The target is the addiction module antitoxin RelB, from candidate phyla bacteria: MKYAIRYSTLIDWKRFQRIPRADQKRIKHAIEEKLTVSPEIFGKPLRQSLFGCRSLRVGEYRVIFKISGRMVDILLFGHRSVVYDTAKKILG

The starting binder is a nanobody: QVQLQESGGGLVQPGSSLRLSCAASGFTFSDYSMHWVRQAPGKGPEWVSIIMGSTGSTNYATSVKGRFSISRDNPSKTLYLQMNSLRPEDSAVYYCARNSEKYINIGGLEGLDYRGQGTQVTVSS

Folding the sequences together gives this model.
């Protein structure tokens, strides 16, 4: 493991809790498995107003994050249908 | 109420082995990454090892890598530290500590929200 994970204060934990529990576990597992080791490989770079952020795919969900040295900052999670619009409003 | 109780410390000679245990209660043990931290007299705390809650992946401080092994048994809510090839510089109070849900620390002291009372390990010829 090479990267620590920090969850941003921007995260809506109440909305996360509404995600089915199996998907919650898959999301946390993917963060631990992939983003602690090779976030630059597993995270797709984002463009335009989200430049500098990356997106990890976990089934129908996306994890938006940034890499800062040996830290991965988790910025938000969401269903693929809404996550990027939400990210543009909060981060862009 | 979160409780962590370490045990298994003692006085041993250099080169010996020792296994520490940490009994956990008051939380869903399997959901949390767990750490060992140690503190020698007159020194600040030193991070030793982590075992991840979801993946079970492990990491170690360079000073103990190859000699110490962290493990857990989720059904019994117990964390372990197997310490081999012990040296005088390993003498310390050893604490188990819980990683908070808001931060996954893979090497260091930040984001640890609870610890136990500790168990003394003394390595002396």
């Amino acid at each position: 493991m090479k990267y620590a994970i920090r969850y941003s204060t921007l995260i809506d934990w109440k909305r996360f809790q509404r995600i089915p529990r199996a998907d919650q576990k898959r999301i946390k597992h993917a963060i631990e498995e992939k983003l602690t080791v090779s976030p630059e490989i597993f995270g797709k770079p984002l463009r335009q107003s989200l430049f500098g952020c990356r997106s990890l795919r976990v089934g129908e969900y996306r994890v938006i994050f940034k890499i800062s040295g040996r830290m991965v900052d988790i910025l938000l999670f969401g269903h693929r249908s809404v996550v990027y619009d939400t990210a543009k409003k909060i981060l862009g | 109420q979160v409780q962590l109780q370490e045990s298994g410390g003692g006085l041993v000679q250099p080169g010996s082995s020792l296994r520490l245990s940490c009994a956990a209660s008051g939380f869903t043990f399997s959901d949390y990454s767990m750490h060992w931290v140690r503190q020698a007299p007159g020194k600040g705390p030193e991070w030793v090892s982590i075992i991840m809650g979801s993946t079970g992946s492990t990491n170690y401080a360079t000073s103990v890598k190859g000699r110490f092994s962290i493990s857990r048994d989720n059904p019994s809510k117990t964390l372990y530290l197997q310490m081999n090839s012990l040296r005088p510089e390993d003498s310390a109070v050893y604490y188990c500590a819980r990683n908070s849900e808001k931060y996954i620390n893979i090497g260091g002291l930040e984001g640890l929200d609870y610890r136990g009372q500790g168990t003394q390990v003394t390595v002396s010829s």

The target's site combines strand residues (Ala4 to Tyr7, Met71), helical residues (Trp13, Lys25, Lys28, His29, Glu32, Glu33, Thr36) and the loop residues Met1 and Tyr3. Numbering runs sequentially along each chain, with no antibody scheme.

Nobody has measured binding here; every structure and outcome is a computed prediction. Each trial makes a mutation in the template, meaning the best binder so far.

Problem. The starting template has no reliable pose, so the contacts of its CDR2 residue Met52 are unknown. Suppose M52I were present. Would the nanobody be a poorer predicted binder?

Solution. Yes, a poorer one, so Met52 stays. The variant cannot be placed reliably either, leaving no contacts to explain the result.

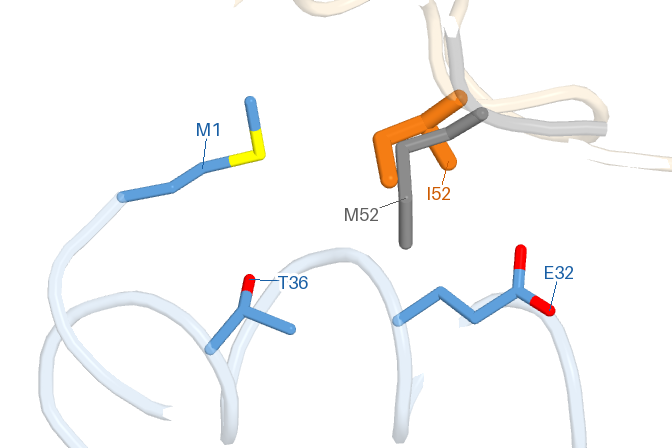
M52I, with the old side chain gray, the new one orange, and target Met1, Glu32 and Thr36 blue. Throughout, dashed lines are the polar contacts of just the one model drawn; the text follows the consensus of the predictions, so the two can differ.

Problem. Ser54, also in CDR2, likewise has no known partners. How does S54Y stack up against the template on predicted binding?

Solution. Far ahead, and it becomes the template. A well-defined pose appears, with Tyr54 against target Lys25, Lys28, His29 and Glu32, and a backbone hydrogen bond to Glu32. The broad ring probably anchors the loop by covering helix surface that serine cannot reach.

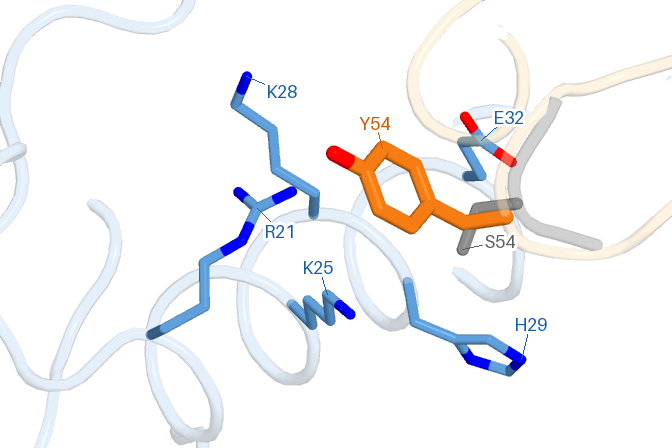
S54Y beside target Arg21, Lys25, Lys28, His29 and Glu32.

Problem. In CDR3, Ile104 pairs backbones with target Ile5 and rests against Ile5 and Tyr7. Can you tell me whether I104F improves predicted affinity?

Solution. No, it drops sharply. Phe104 keeps the backbone bond but trades Tyr7 for target Thr36. Binder Ile106 loses target Ala4, while binder Asn59 gains target Met1. The ring may be too bulky to sit here without shifting its neighbours.

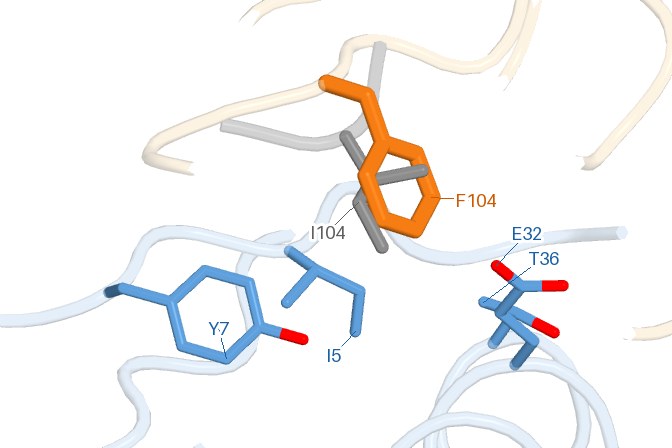
I104F beside target Ile5, Tyr7, Glu32 and Thr36.

Problem. Ile50 in CDR2 only grazes target Met1. Is predicted binding preserved in the I50W variant?

Solution. No, it is greatly reduced. The pose becomes uncertain, perhaps because tryptophan crowds the binder's own loops.

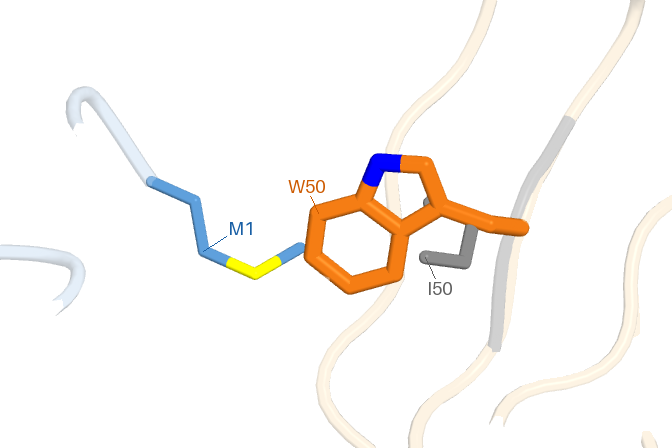
I50W, laid onto the earlier design's pose, near target Met1.

Problem. Thr58 in CDR2 also just brushes target Met1. Suppose T58G were present. Would predicted binding be poorer?

Solution. No, about as good as before, and the template stands. Gly58 still brushes Met1, though binder Ser57 loses its contact there. The threonine side chain seems to contribute little.

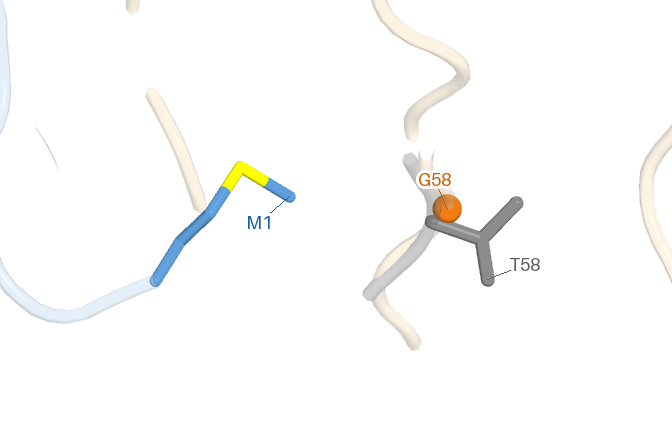
T58G near target Met1.

Problem. Asp31 in CDR1 forms a salt bridge with target Arg21. How does D31W compare with the template on modelled binding?

Solution. Far behind it. Trp31 finds no lasting partner on the target. The cost could come from the lost charge pair, from placing a large ring at a polar edge, or both.

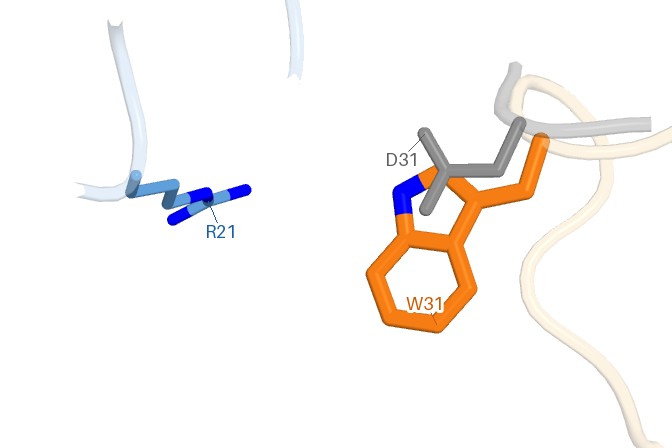
D31W near target Arg21.

Problem. Ile106 in CDR3 lies along target Met1, Lys2, Tyr3 and Ala4. Does I106P improve predicted affinity?

Solution. Yes, it improves, and Pro106 joins the template. It retains Met1, Tyr3 and Ala4 but gives up Lys2, and binder Ile104 loses target Tyr7. These losses don't explain a gain; proline may hold the loop in a suitable shape.

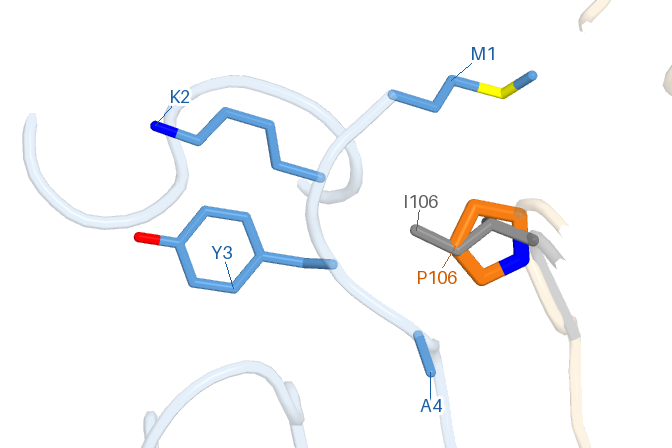
I106P beside target Met1, Lys2, Tyr3 and Ala4.

Problem. Thr55 in CDR2 meets target His29, Glu32 and Glu33, with a backbone hydrogen bond to Glu32. Is predicted binding preserved in T55S?

Solution. Preserved and improved, so Ser55 is carried forward. Its contacts are the same. Shedding a methyl group possibly eases a tight fit against the helix.

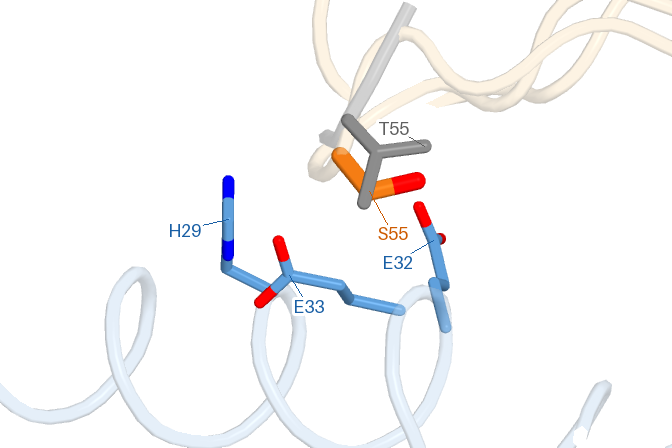
T55S beside target His29, Glu32 and Glu33.

Problem. The template's Pro106 sits against target Met1, Tyr3 and Ala4. Suppose P106L were present. Would we expect a poorer binder?

Solution. Yes, a much poorer one. Leu106 keeps Met1 and Tyr3 and reaches target Lys2 and Thr36, but leaves Ala4. Both isoleucine and proline touch Ala4 and restrict the backbone more than leucine does, and either feature may matter.

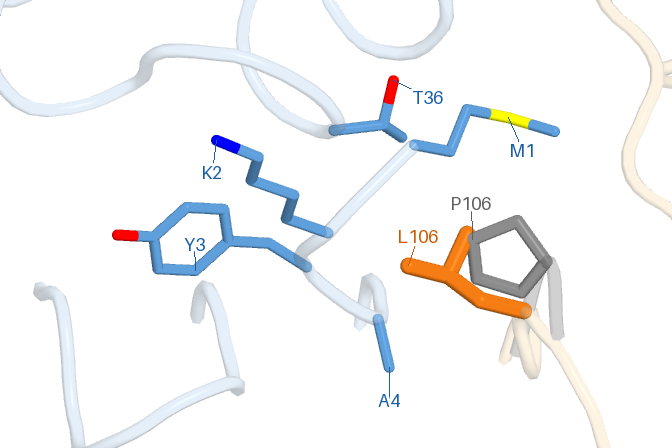
P106L beside target Met1, Lys2, Tyr3, Ala4 and Thr36.

Problem. Gly53 in CDR2 makes only glancing contact with target Glu32. Where does G53Y stand against the template on predicted binding?

Solution. Far behind. Tyr53 merely skims target Lys28 and Glu32, and binder Ser55 no longer nestles against Glu32. This turn probably needs glycine's small size or backbone freedom.

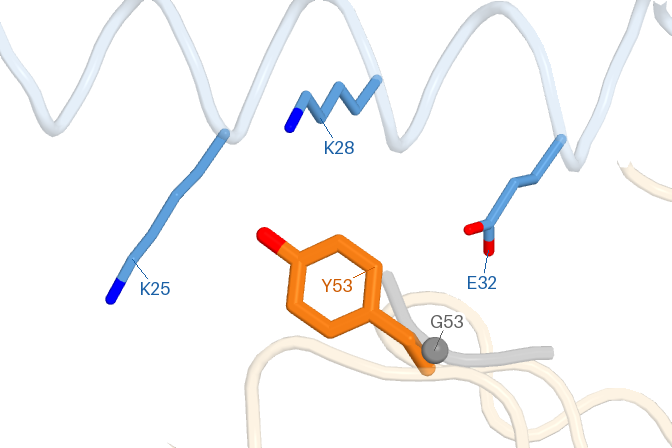
G53Y beside target Lys25, Lys28 and Glu32.

Problem. In the current template, Asp31 has no persistent target contact. Can you say whether D31Q improves predicted affinity?

Solution. No, it holds steady, and Asp31 stays. Gln31 has no regular partner either. The charge appears dispensable in this template, which suggests that tryptophan's bulk or hydrophobicity contributes to its earlier result.

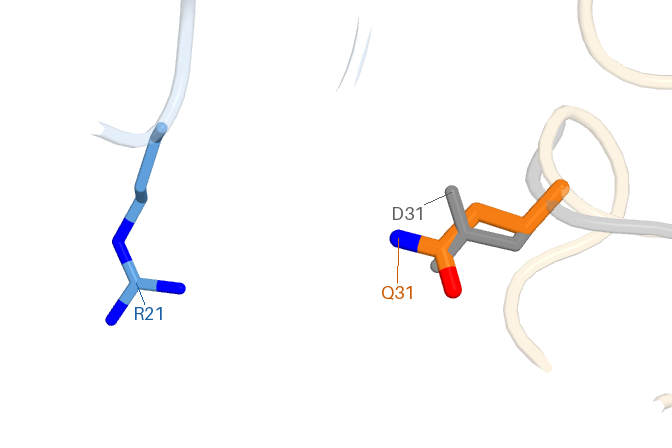
D31Q near target Arg21.

Problem. Binder Ser55 touches target His29, Glu32 and Glu33 and has the backbone bond to Glu32. Is modelled binding preserved in S55N?

Solution. No, it falls steeply. Asn55 keeps all those contacts, so they offer no explanation. With serine also ahead of threonine, limited room is a plausible reason.

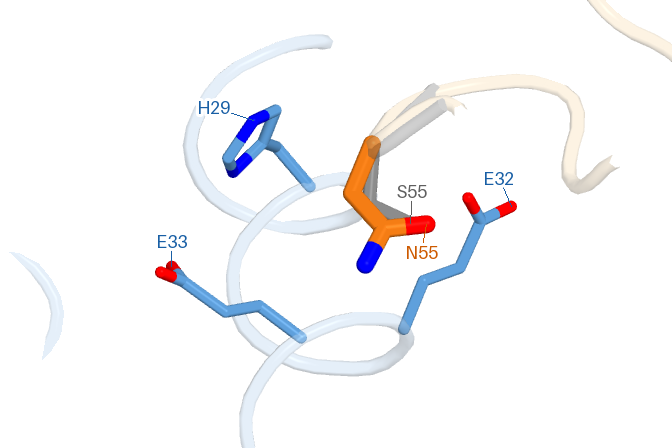
S55N beside target His29, Glu32 and Glu33.

Problem. Lys102 in CDR3 forms a backbone-to-backbone hydrogen bond with target Tyr7. Suppose K102R were present. Would predicted binding suffer?

Solution. No, it is about as good as before, and the template is unchanged. Arg102 keeps the bond and also leans on target Tyr7 and Trp13, apparently to little net benefit.

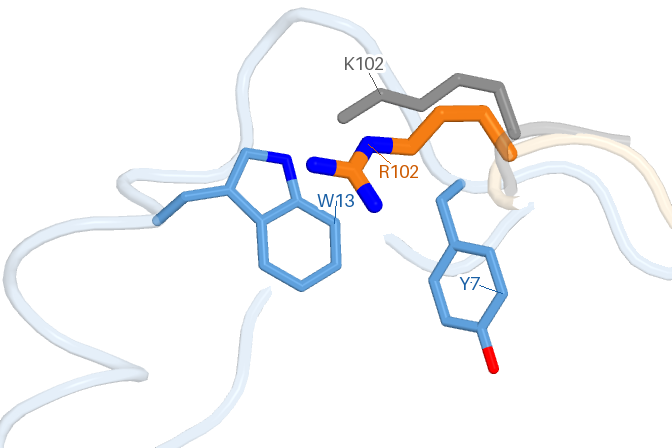
K102R beside target Tyr7 and Trp13.

Problem. Binder Tyr54 covers target Lys25, Lys28, His29 and Glu32, with its backbone bond to Glu32. How does Y54K stack up on predicted binding?

Solution. Far behind the template. As with serine here, no dependable pose emerges. Lysine lacks the flat aromatic surface, and the target's lysines may also repel its charge.

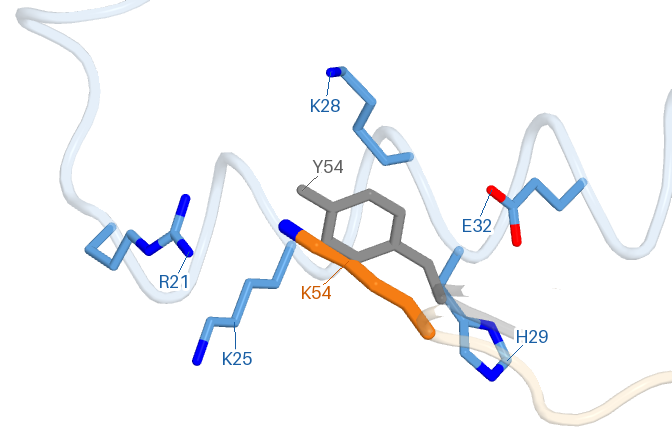
Y54K, laid onto the earlier design's pose, with target Arg21, Lys25, Lys28, His29 and Glu32.

Problem. Return to binder Lys102 and its backbone bond with target Tyr7. Does K102L improve computed affinity?

Solution. No, it is steady, so Lys102 remains. Leu102 preserves the bond and, like arginine, lies against target Tyr7 and Trp13. A positive charge seems unnecessary here.

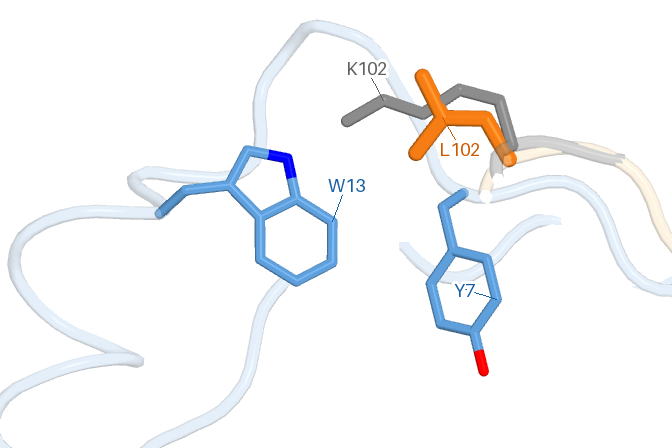
K102L beside target Tyr7 and Trp13.

Problem. Consider binder Ser55 again, set against target His29, Glu32 and Glu33. Is predicted binding preserved in S55L?

Solution. No, it is much reduced, and the binder's placement becomes uncertain. A larger, oily side chain probably fits poorly so close to the glutamates, consistent with the size preference seen at this position.

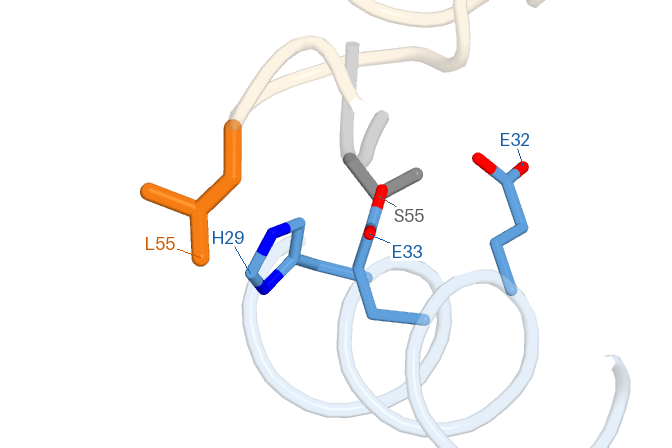
S55L beside target His29, Glu32 and Glu33.

Problem. The template's Ile104 now holds target Ile5 only through their backbone hydrogen bond. Suppose I104L were present. Would this be a poorer predicted binder?

Solution. No, about the same, and Ile104 is kept. Leu104 retains the bond and adds packing against Ile5, while binder Ser55 exchanges packing for a hydrogen bond at target Glu32. The position seems to accept an aliphatic group of similar size more readily than phenylalanine.

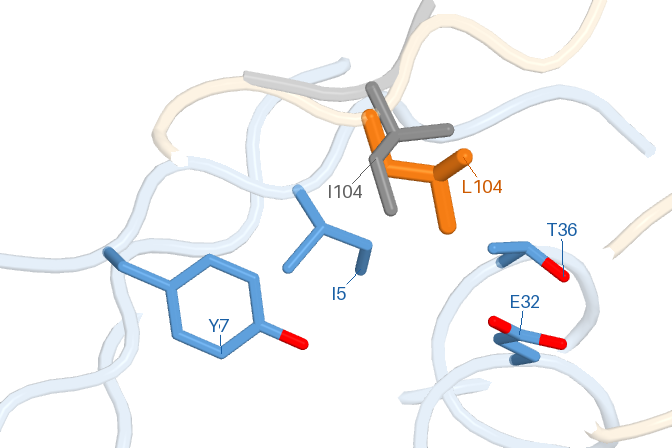
I104L beside target Ile5, Tyr7, Glu32 and Thr36.

Problem. Binder Lys102 still pairs backbones with target Tyr7. How does K102I compare with the template on predicted binding?

Solution. Roughly level, so the template stands. Ile102 makes just the backbone bond. Every residue tried here shares that bond, which probably matters more than the side chain.

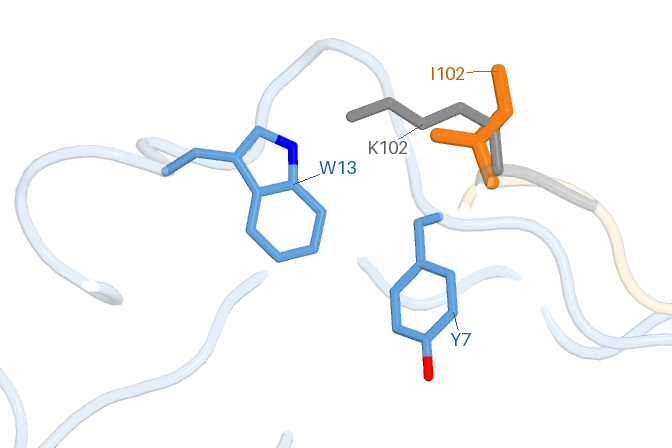
K102I beside target Tyr7 and Trp13.

The best design overall is S54Y/T55S/I106P, far ahead of the start in predicted binding and with a confidently modelled interface: QVQLQESGGGLVQPGSSLRLSCAASGFTFSDYSMHWVRQAPGKGPEWVSIIMGYSGSTNYATSVKGRFSISRDNPSKTLYLQMNSLRPEDSAVYYCARNSEKYINPGGLEGLDYRGQGTQVTVSS

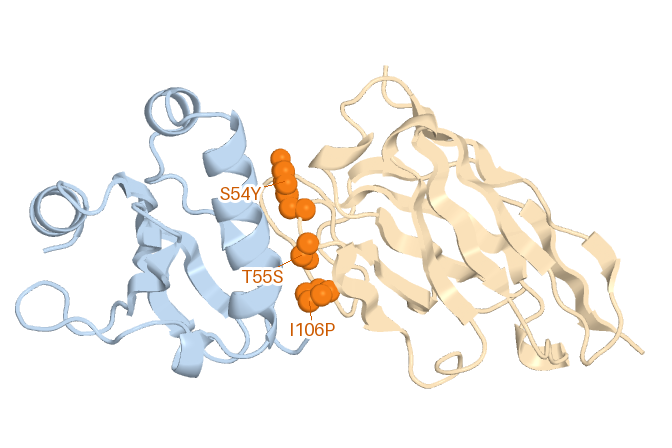
The final complex, with the target pale blue, the binder pale orange, and side chains that differ from the start as orange spheres.

What, then, does this target want? At its helix, the predictions favor a compact CDR2 turn presenting an aromatic ring: Gly53, Tyr54 across target Lys25, Lys28, His29 and Glu32, and a small Ser55. Binder Met52 lies against target Met1, Glu32 and Thr36.

Along the target's strand, they favor backbone pairing from CDR3 positions 102 and 104 to Tyr7 and Ile5. Position 102 tolerates basic or aliphatic side chains, while 104 takes isoleucine or leucine. Binder Tyr103, never varied, rests on target Ala4, Arg6 and Met71, and proline is preferred at 106, beside the target's N-terminus.

The predictions argue against large aromatics at binder positions 31, 50, 53 and 104, serine or lysine at 54, side chains larger than serine at 55, and leucine at 106. Isoleucine at 52 also fares worse, though it is tried only on the starting design.